Side-chain swaps in a minibinder against an ASCH domain protein

The starting design is an 82-residue helical minibinder that rests two of its helices and a long loop against an ASCH domain-containing protein from Alphaproteobacteria. All structures and outcomes here are computed, and none is measured in the laboratory.

Target sequence: MLTIDMLRTAPALSIRQPWAELLISGRKDIEVRAWTDRYRGPLWIHTGTKIDDLASSRFGQGTLFTGGLIGIAELYDIRLLTRHLFHAWHSRHLDFSPFPFDKELYGWIFSKMVRLEQPCSAKGALGLYKPDLSNVPPNALEELLREWR

Starting binder sequence: QHHRFSPAERRQAEDEDDADDRRGGAENNRNFSDASFRQQALRYARDAREAGISPEDFQSYLRAIRELLSPEDFAEFLAALQ

A model of the two together, with the target as the first chain:
Amino acid sequence: MLTIDMLRTAPALSIRQPWAELLISGRKDIEVRAWTDRYRGPLWIHTGTKIDDLASSRFGQGTLFTGGLIGIAELYDIRLLTRHLFHAWHSRHLDFSPFPFDKELYGWIFSKMVRLEQPCSAKGALGLYKPDLSNVPPNALEELLREWR
Amino acid sequence: QHHRFSPAERRQAEDEDDADDRRGGAENNRNFSDASFRQQALRYARDAREAGISPEDFQSYLRAIRELLSPEDFAEFLAALQ
Repeated sequence: MLTIDMLRTAPALSIRQPWAELLISGRKDIEVRAWTDRYRGPLWIHTGTKIDDLASSRFGQGTLFTGGLIGIAELYDIRLLTRHLFHAWHSRHLDFSPFPFDKELYGWIFSKMVRLEQPCSAKGALGLYKPDLSNVPPNALEELLREWR
Repeated sequence: QHHRFSPAERRQAEDEDDADDRRGGAENNRNFSDASFRQQALRYARDAREAGISPEDFQSYLRAIRELLSPEDFAEFLAALQ
């Protein structure tokens, strides 16, 4: 059961656009990273100020919010991606990069995503971090919980 | 260059060059022009075939590529893929 206290303590992950939008909209549900973590549970989705413009055009993305929090997602699991899984799960991660043989890749698997009705400006950071929620109004948290159910 | 991870995450990450916020495959300075993307998709498809994914998963990949290329570029992709 997701609670207000859990939203206030949940870490954030910064994802460059359009990849953050593809995730929060449910078009992808696996984020690929070269690093892992032990955390599982609700995760604020943050997007930085930079946009991958060619990817945005390719995936037919219009105007995208940047520089803040766009929603919350349930981090269900993180799995080491074998070469086979990386290719078999392409429709979930949407990454067309070749599979590397010189580093490990991890699939961050999300089971549910809920968008903030209004995105909120916030600074990002690398890795998992405690987000600044000062621009997230209290009613936005209650709306997220309502949508979560 | 100010790539920072939490202490726990830094122990698992590669050097700062690998702290790509999109993730480790694509170099951000490389463009995804139609020609470059077609070559990347070809390399991906050949790698997927070598990885032995099911015909069903491979067809799903081909459908994804078709949606992201013009009909002309997709035809060239298929021809090169052989």

Binder helices 3 and 4 lie across a target surface rich in histidine and phenylalanine. Binder Y44 sits among target F86, H87, H90 and F96, and binder F37, Q40, Y61, I65 and L68 also gather around that F96. Nearby, binder D47 and E50 form salt bridges with target R83. The long, highly charged loop between binder helices 1 and 2 reaches a second patch around target R16 and R33. Every swap is made in the binder, on the running best.

1. A19G is predicted to improve binding and becomes the running best. The loop alanine only grazes target L126, while glycine lightly touches target S14, R33, A125 and L126. Binder E16 and D17 gain hydrogen bonds to target T49 and G124 respectively, and binder R22 no longer sits near the like charge of target R16. Glycine's backbone freedom probably lets its neighbours settle more favorably.

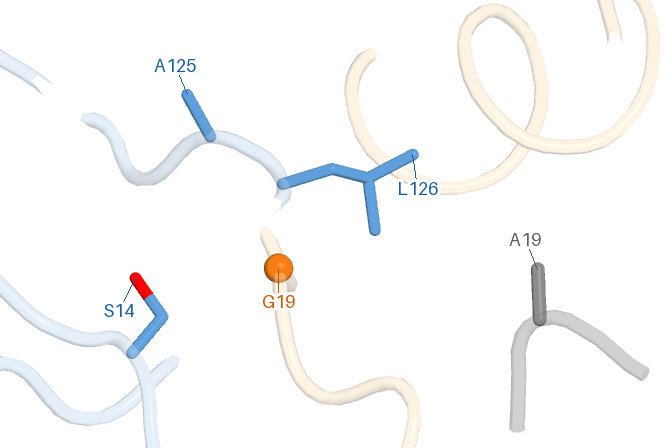
A19G beside target S14, A125 and L126, with the old binder laid onto the new pose, the old side chain in gray, the new residue in orange and target residues in blue. The close-ups each come from a single predicted structure, whose polar contacts are dashed; some don't hold up in repeat predictions, and the text doesn't count them.

2. A48I ranks far lower than the running best. The helix 3 alanine lies against target H87, and with isoleucine the binder cannot be placed reliably, so there are no new contacts to read. A bulky, branched side chain may simply not fit here.

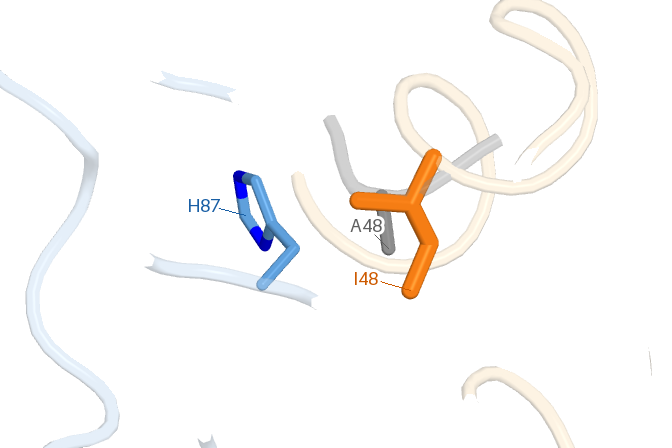
A48I and target H87, with the variant laid onto the earlier design's pose.

3. With I53V, predicted binding is stronger, and the swap is kept. In the loop joining helices 3 and 4, isoleucine touches target H84, H87 and A88, whereas valine keeps only H87. Binder H3 gains contact with target W35, and binder D34 pairs with target R58. The shorter side chain may let the helices seat more comfortably despite touching less itself.

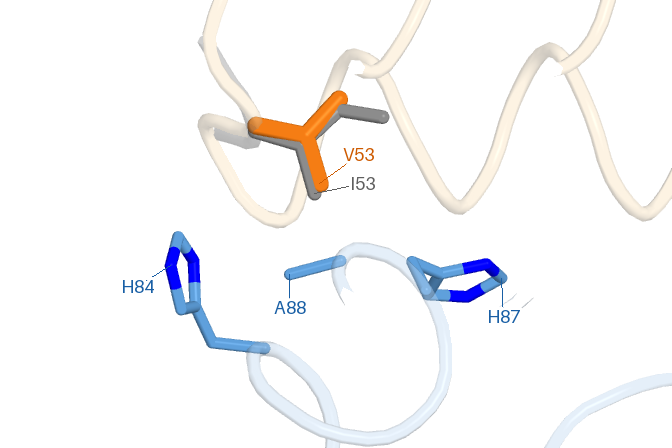
I53V with target H84, H87 and A88.

4. D18Y/G24W is predicted to impair binding severely. Binder D18 has a salt bridge with target R16 and contact with target K50, which tyrosine trades for target G124 and A125. Binder G24 has no lasting contact, while tryptophan reaches target F86, S97, P98, P100, K103 and L105. Binder D21 also loses its salt bridge with target R33. The lost charge pairs may outweigh the added surface, though neither swap is isolated.

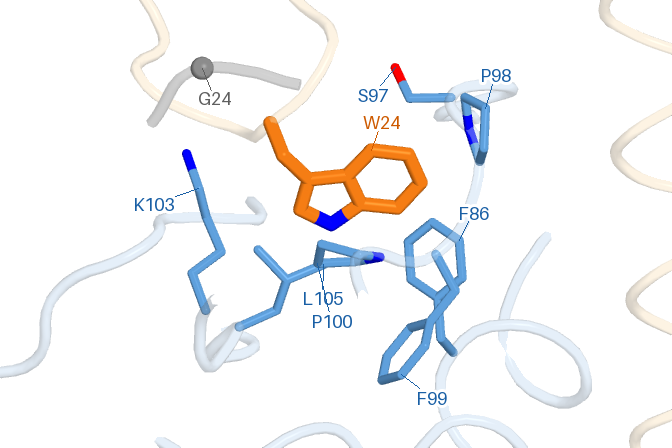
G24W among target F86, P98, P100 and L105, with the old binder laid onto the new pose.

5. Y61I ranks far higher and is carried forward. The helix 4 tyrosine lies against target H90 and F96, and isoleucine instead meets target H87 and H90. Binder H2 gains a hydrogen bond to target D37 and binder R22 a salt bridge with target D95, while binder D34 loses its pairing with target R58. A compact nonpolar side chain plausibly fits against the histidines better than a long aromatic one.

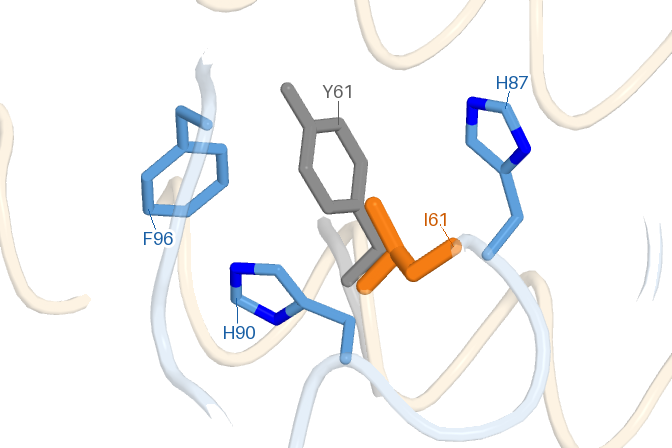
Y61I with target H87, H90 and F96.

6. Predicted binding is much weaker with D18E/D20G. Both aspartates form salt bridges with target R16, and binder D20 also pairs with target R33. Afterwards the pose moves, the glutamate makes only a main-chain hydrogen bond with target G124, and the glycine just brushes target S14 and R16. Stripping this basic patch of its acidic partners is the likely cost, but the effect belongs to the pair.

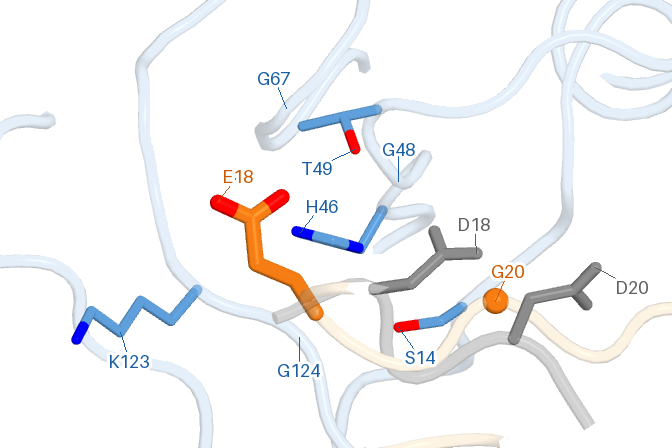
D18E/D20G near target S14, H46, G48, T49, K123 and G124.

7. A41L leaves the ranking about where it is and is not kept. The helix 3 alanine has no persistent contact, while leucine reaches target F96. However, binder F37 and Q40 lose that same ring, and binder L68 loses target F59. The leucine seems to replace existing packing instead of adding to it.

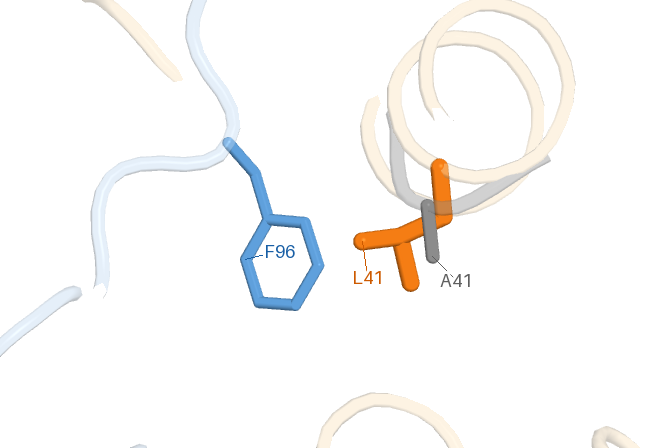
A41L next to target F96.

8. D21R is predicted to destabilize the complex greatly. The loop aspartate forms a salt bridge with target R33, lies against target W35 and L126, and hydrogen-bonds to the backbone of target G127. Arginine holds none of these, and the binder changes position. Reversing the charge beside a target arginine is a plausible cause, at least in this design's loop arrangement.

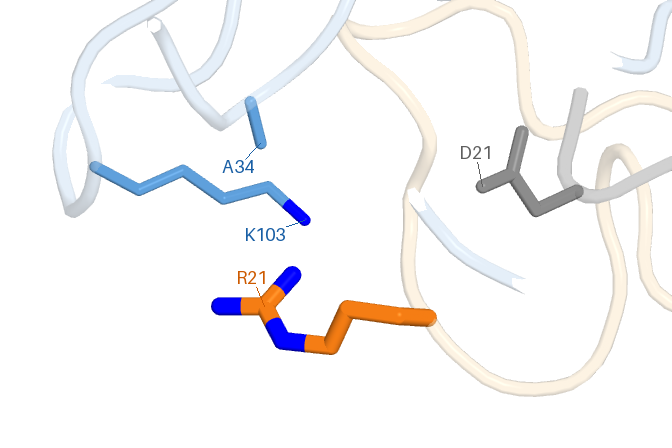
D21R with target A34 and K103, the old binder laid onto the new pose.

9. E9Q/A64V is predicted to stabilize the complex, and both swaps join the running best. Binder position 9 only skims target L126 before and after. On helix 4, alanine's faint contact with target H90 and F96 becomes valine's firm packing against target H90, S91, L94 and F96. Binder Q40 gains a hydrogen bond to target R58, and binder E67 a salt bridge with target R27. Filling that hollow is an appealing explanation, although the valine is never tested alone.

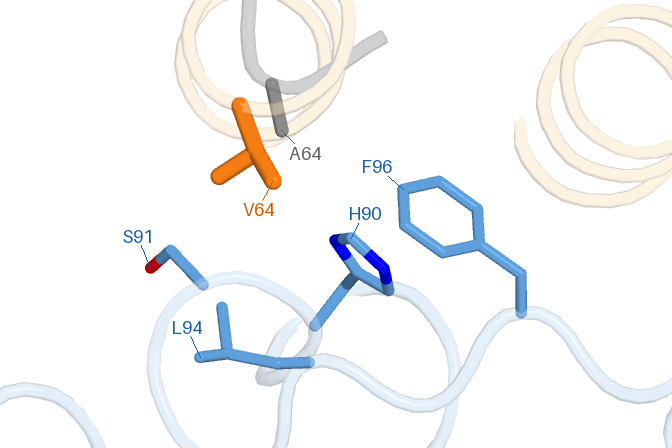
A64V among target H90, S91, L94 and F96.

10. R23N ranks about level with the running best, which stays. The loop arginine makes only glancing contact with target A34, K103 and L126, and asparagine settles on target W19 in a shifted pose. Binder D20 loses its salt bridge with target R16 and binder D21 its hold on target W35, so gains and losses may cancel.

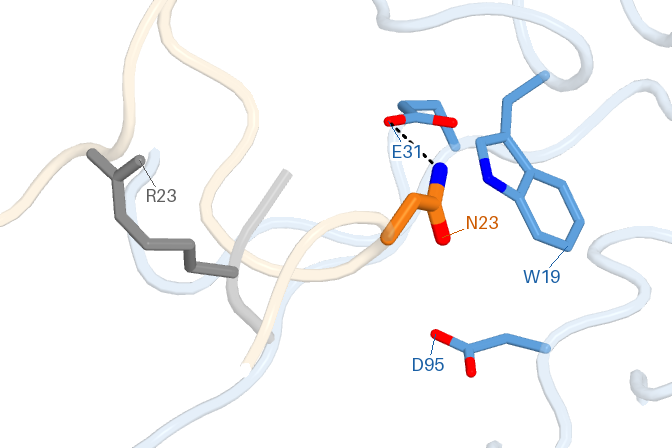
R23N near target W19, E31 and D95, with the old binder laid onto the new pose.

11. V53M ranks lower. Valine by now touches target H87 and A88, and methionine adds target H84, restoring the set that the original isoleucine touches. In the long loop, binder D21 loses packing with target W35 and L126. Both larger residues fare worse than valine, which suggests that this corner suits a small side chain.

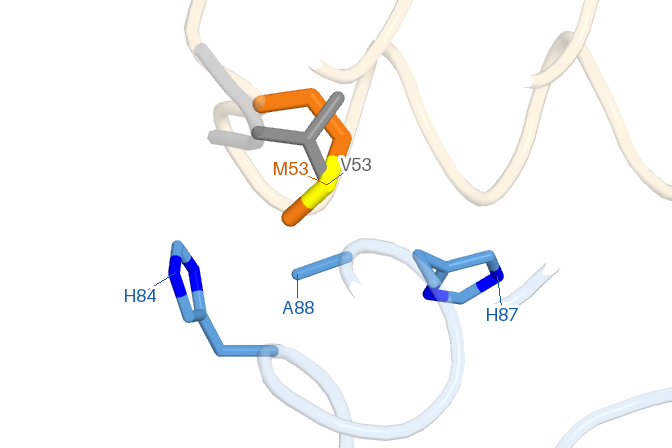
V53M with target H84, H87 and A88.

12. For A48V, predicted binding is far weaker. Valine still touches target H87, as alanine does, but other contacts along helix 3 suffer. Binder Y44 exchanges its hydrogen bond to the backbone of target F86 for one to target H87, and binder F37 and Q40 let go of target R58. Taken with A48I, this implies that even modest branched bulk here unseats the helix.

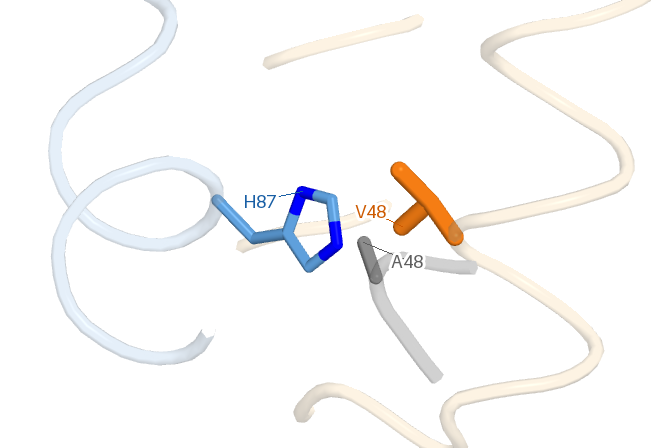
A48V beside target H87.

13. D73E makes no clear difference to predicted binding and is left behind. Neither acid at this helix 5 position stays in contact with the target. The pose moves and binder D20 loses its salt bridge with target R16, while binder F5 gains target W35. A neutral result is unsurprising for a conservative swap outside the interface.

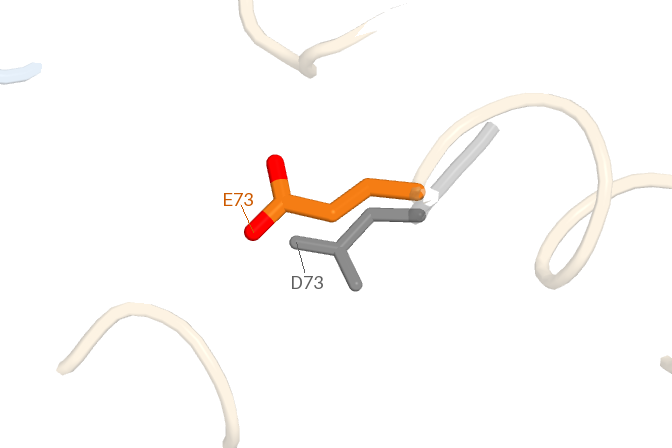
D73E, with no target residue close enough to draw.

14. D18E/D21R ranks about the same as the running best and is not adopted. Binder D18 hydrogen-bonds with target S14, T49 and K50, and binder D21 with target W35 and G127. In the altered pose, glutamate only grazes target L126 and arginine finds no lasting partner. Binder E14 and R23 gain contacts with target K123 and W19 respectively. The contacts do not explain why the pair is tolerated when D21R alone is so costly in variant 8, though the running best has changed in between.

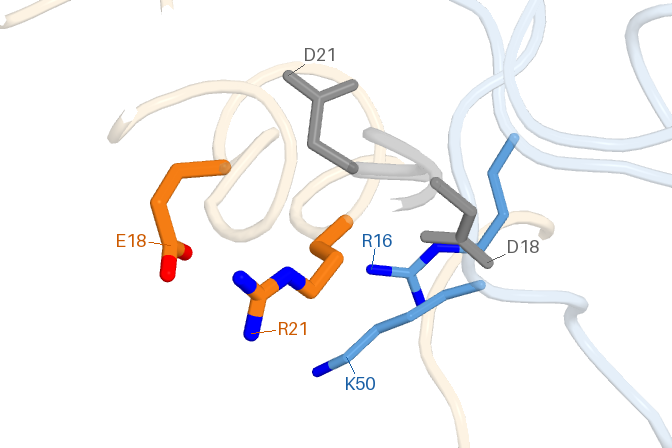
D18E/D21R with target R16 and K50, the old binder laid onto the new pose.

15. With F5Y, predicted binding is essentially unchanged, and the phenylalanine stays. Near the binder's N-terminus, it rests on target P11, Y129 and K130, whereas tyrosine has no consistent contact and the pose shifts. Since losing this packing costs so little, it is probably peripheral.

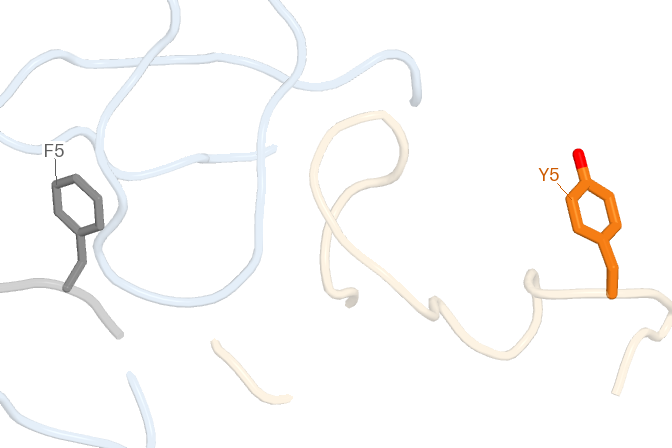
F5Y, with the old binder laid onto the new pose and no target residue near enough to draw.

16. D18E on its own ranks roughly even and is not kept. The aspartate's hydrogen bonds with target S14, T49 and K50 give way to light contact with target R16, G48 and L126, so that network appears dispensable in this design. This points toward D20G as the trouble in variant 6, but only tentatively, because the running best differs.

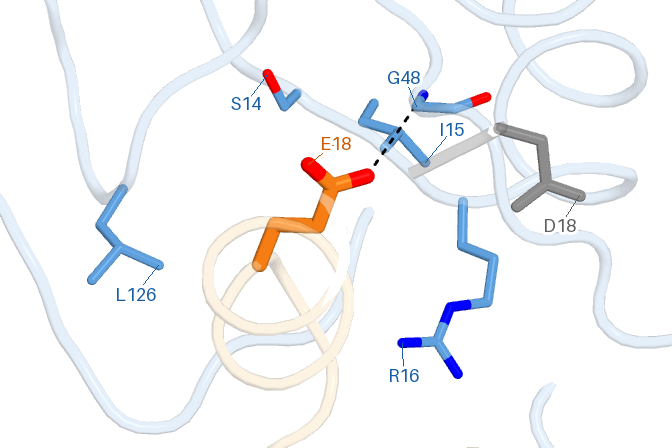
D18E near target S14, R16, G48 and L126, with the old binder laid onto the new pose.

17. Y44F is predicted neither to improve nor to impair binding appreciably, so the tyrosine remains. Phenylalanine keeps the ring's contacts with target F86, H87, H90 and F96 but lacks the hydrogen bond to the backbone of target F86. The ring seems to matter more than its hydroxyl.

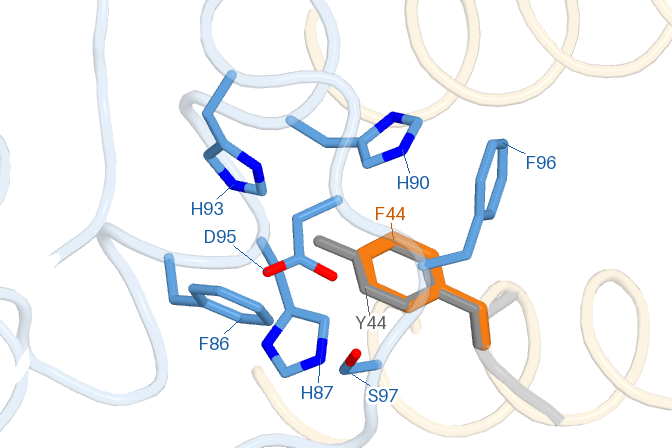
Y44F among target F86, H87, H90 and F96.

18. I61R ranks far lower. Isoleucine lies against target H90, and the arginine variant yields no trustworthy placement on the target. A long, charged side chain is probably hard to accommodate in this close-packed part of the interface, consistent with isoleucine also outdoing the larger, more polar tyrosine.

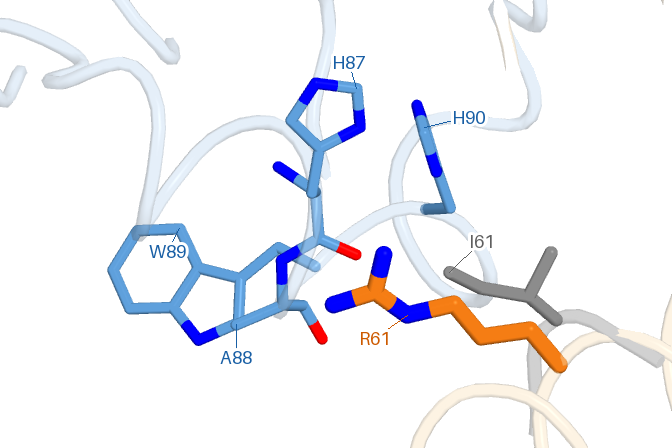
I61R with target H87, A88, W89 and H90.

The best design overall is variant 9, which carries E9Q/A19G/I53V/Y61I/A64V. It ranks far higher than the starting design, and its interface is predicted with confidence.

Final binder sequence: QHHRFSPAQRRQAEDEDDGDDRRGGAENNRNFSDASFRQQALRYARDAREAGVSPEDFQSILRVIRELLSPEDFAEFLAALQ

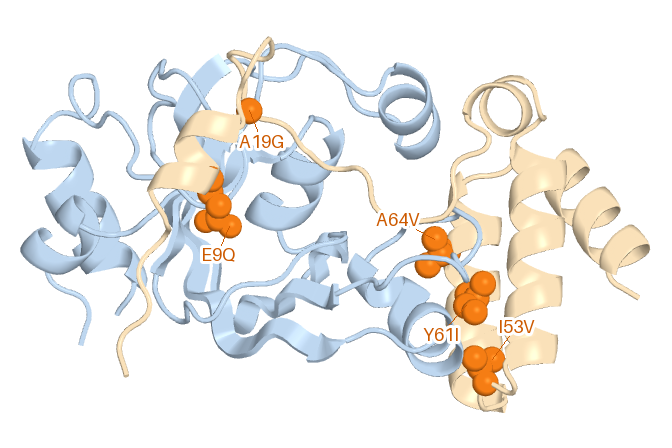
The whole final complex, with the target pale blue, the binder pale orange and the side chains that differ from the start as orange spheres.

The predictions favor a binder whose helices fit closely over target F86, H87, H90 and F96. Binder position 48 needs to stay as small as alanine, position 53 does best with valine, and position 61 with the compact, nonpolar isoleucine. Either tyrosine or phenylalanine serves at 44. Valine at 64 fills space beside target L94, though its predicted benefit is seen only together with E9Q. Around this core, binder F37 and L68 rest on target R58, and binder E50 and E67 pair with target R83 and R27, none of these positions having been varied.

In the long loop, the predictions favor glycine at binder position 19 and, less certainly, acidic side chains facing target R16 and R33. Binder D20 is worth keeping, position 18 accepts either acid in the final design, and the need for D21 depends on context. The things to avoid are branched bulk at 48, longer side chains at 53, a large aromatic or arginine at 61, and giving up the loop's salt bridges for extra aromatic contact.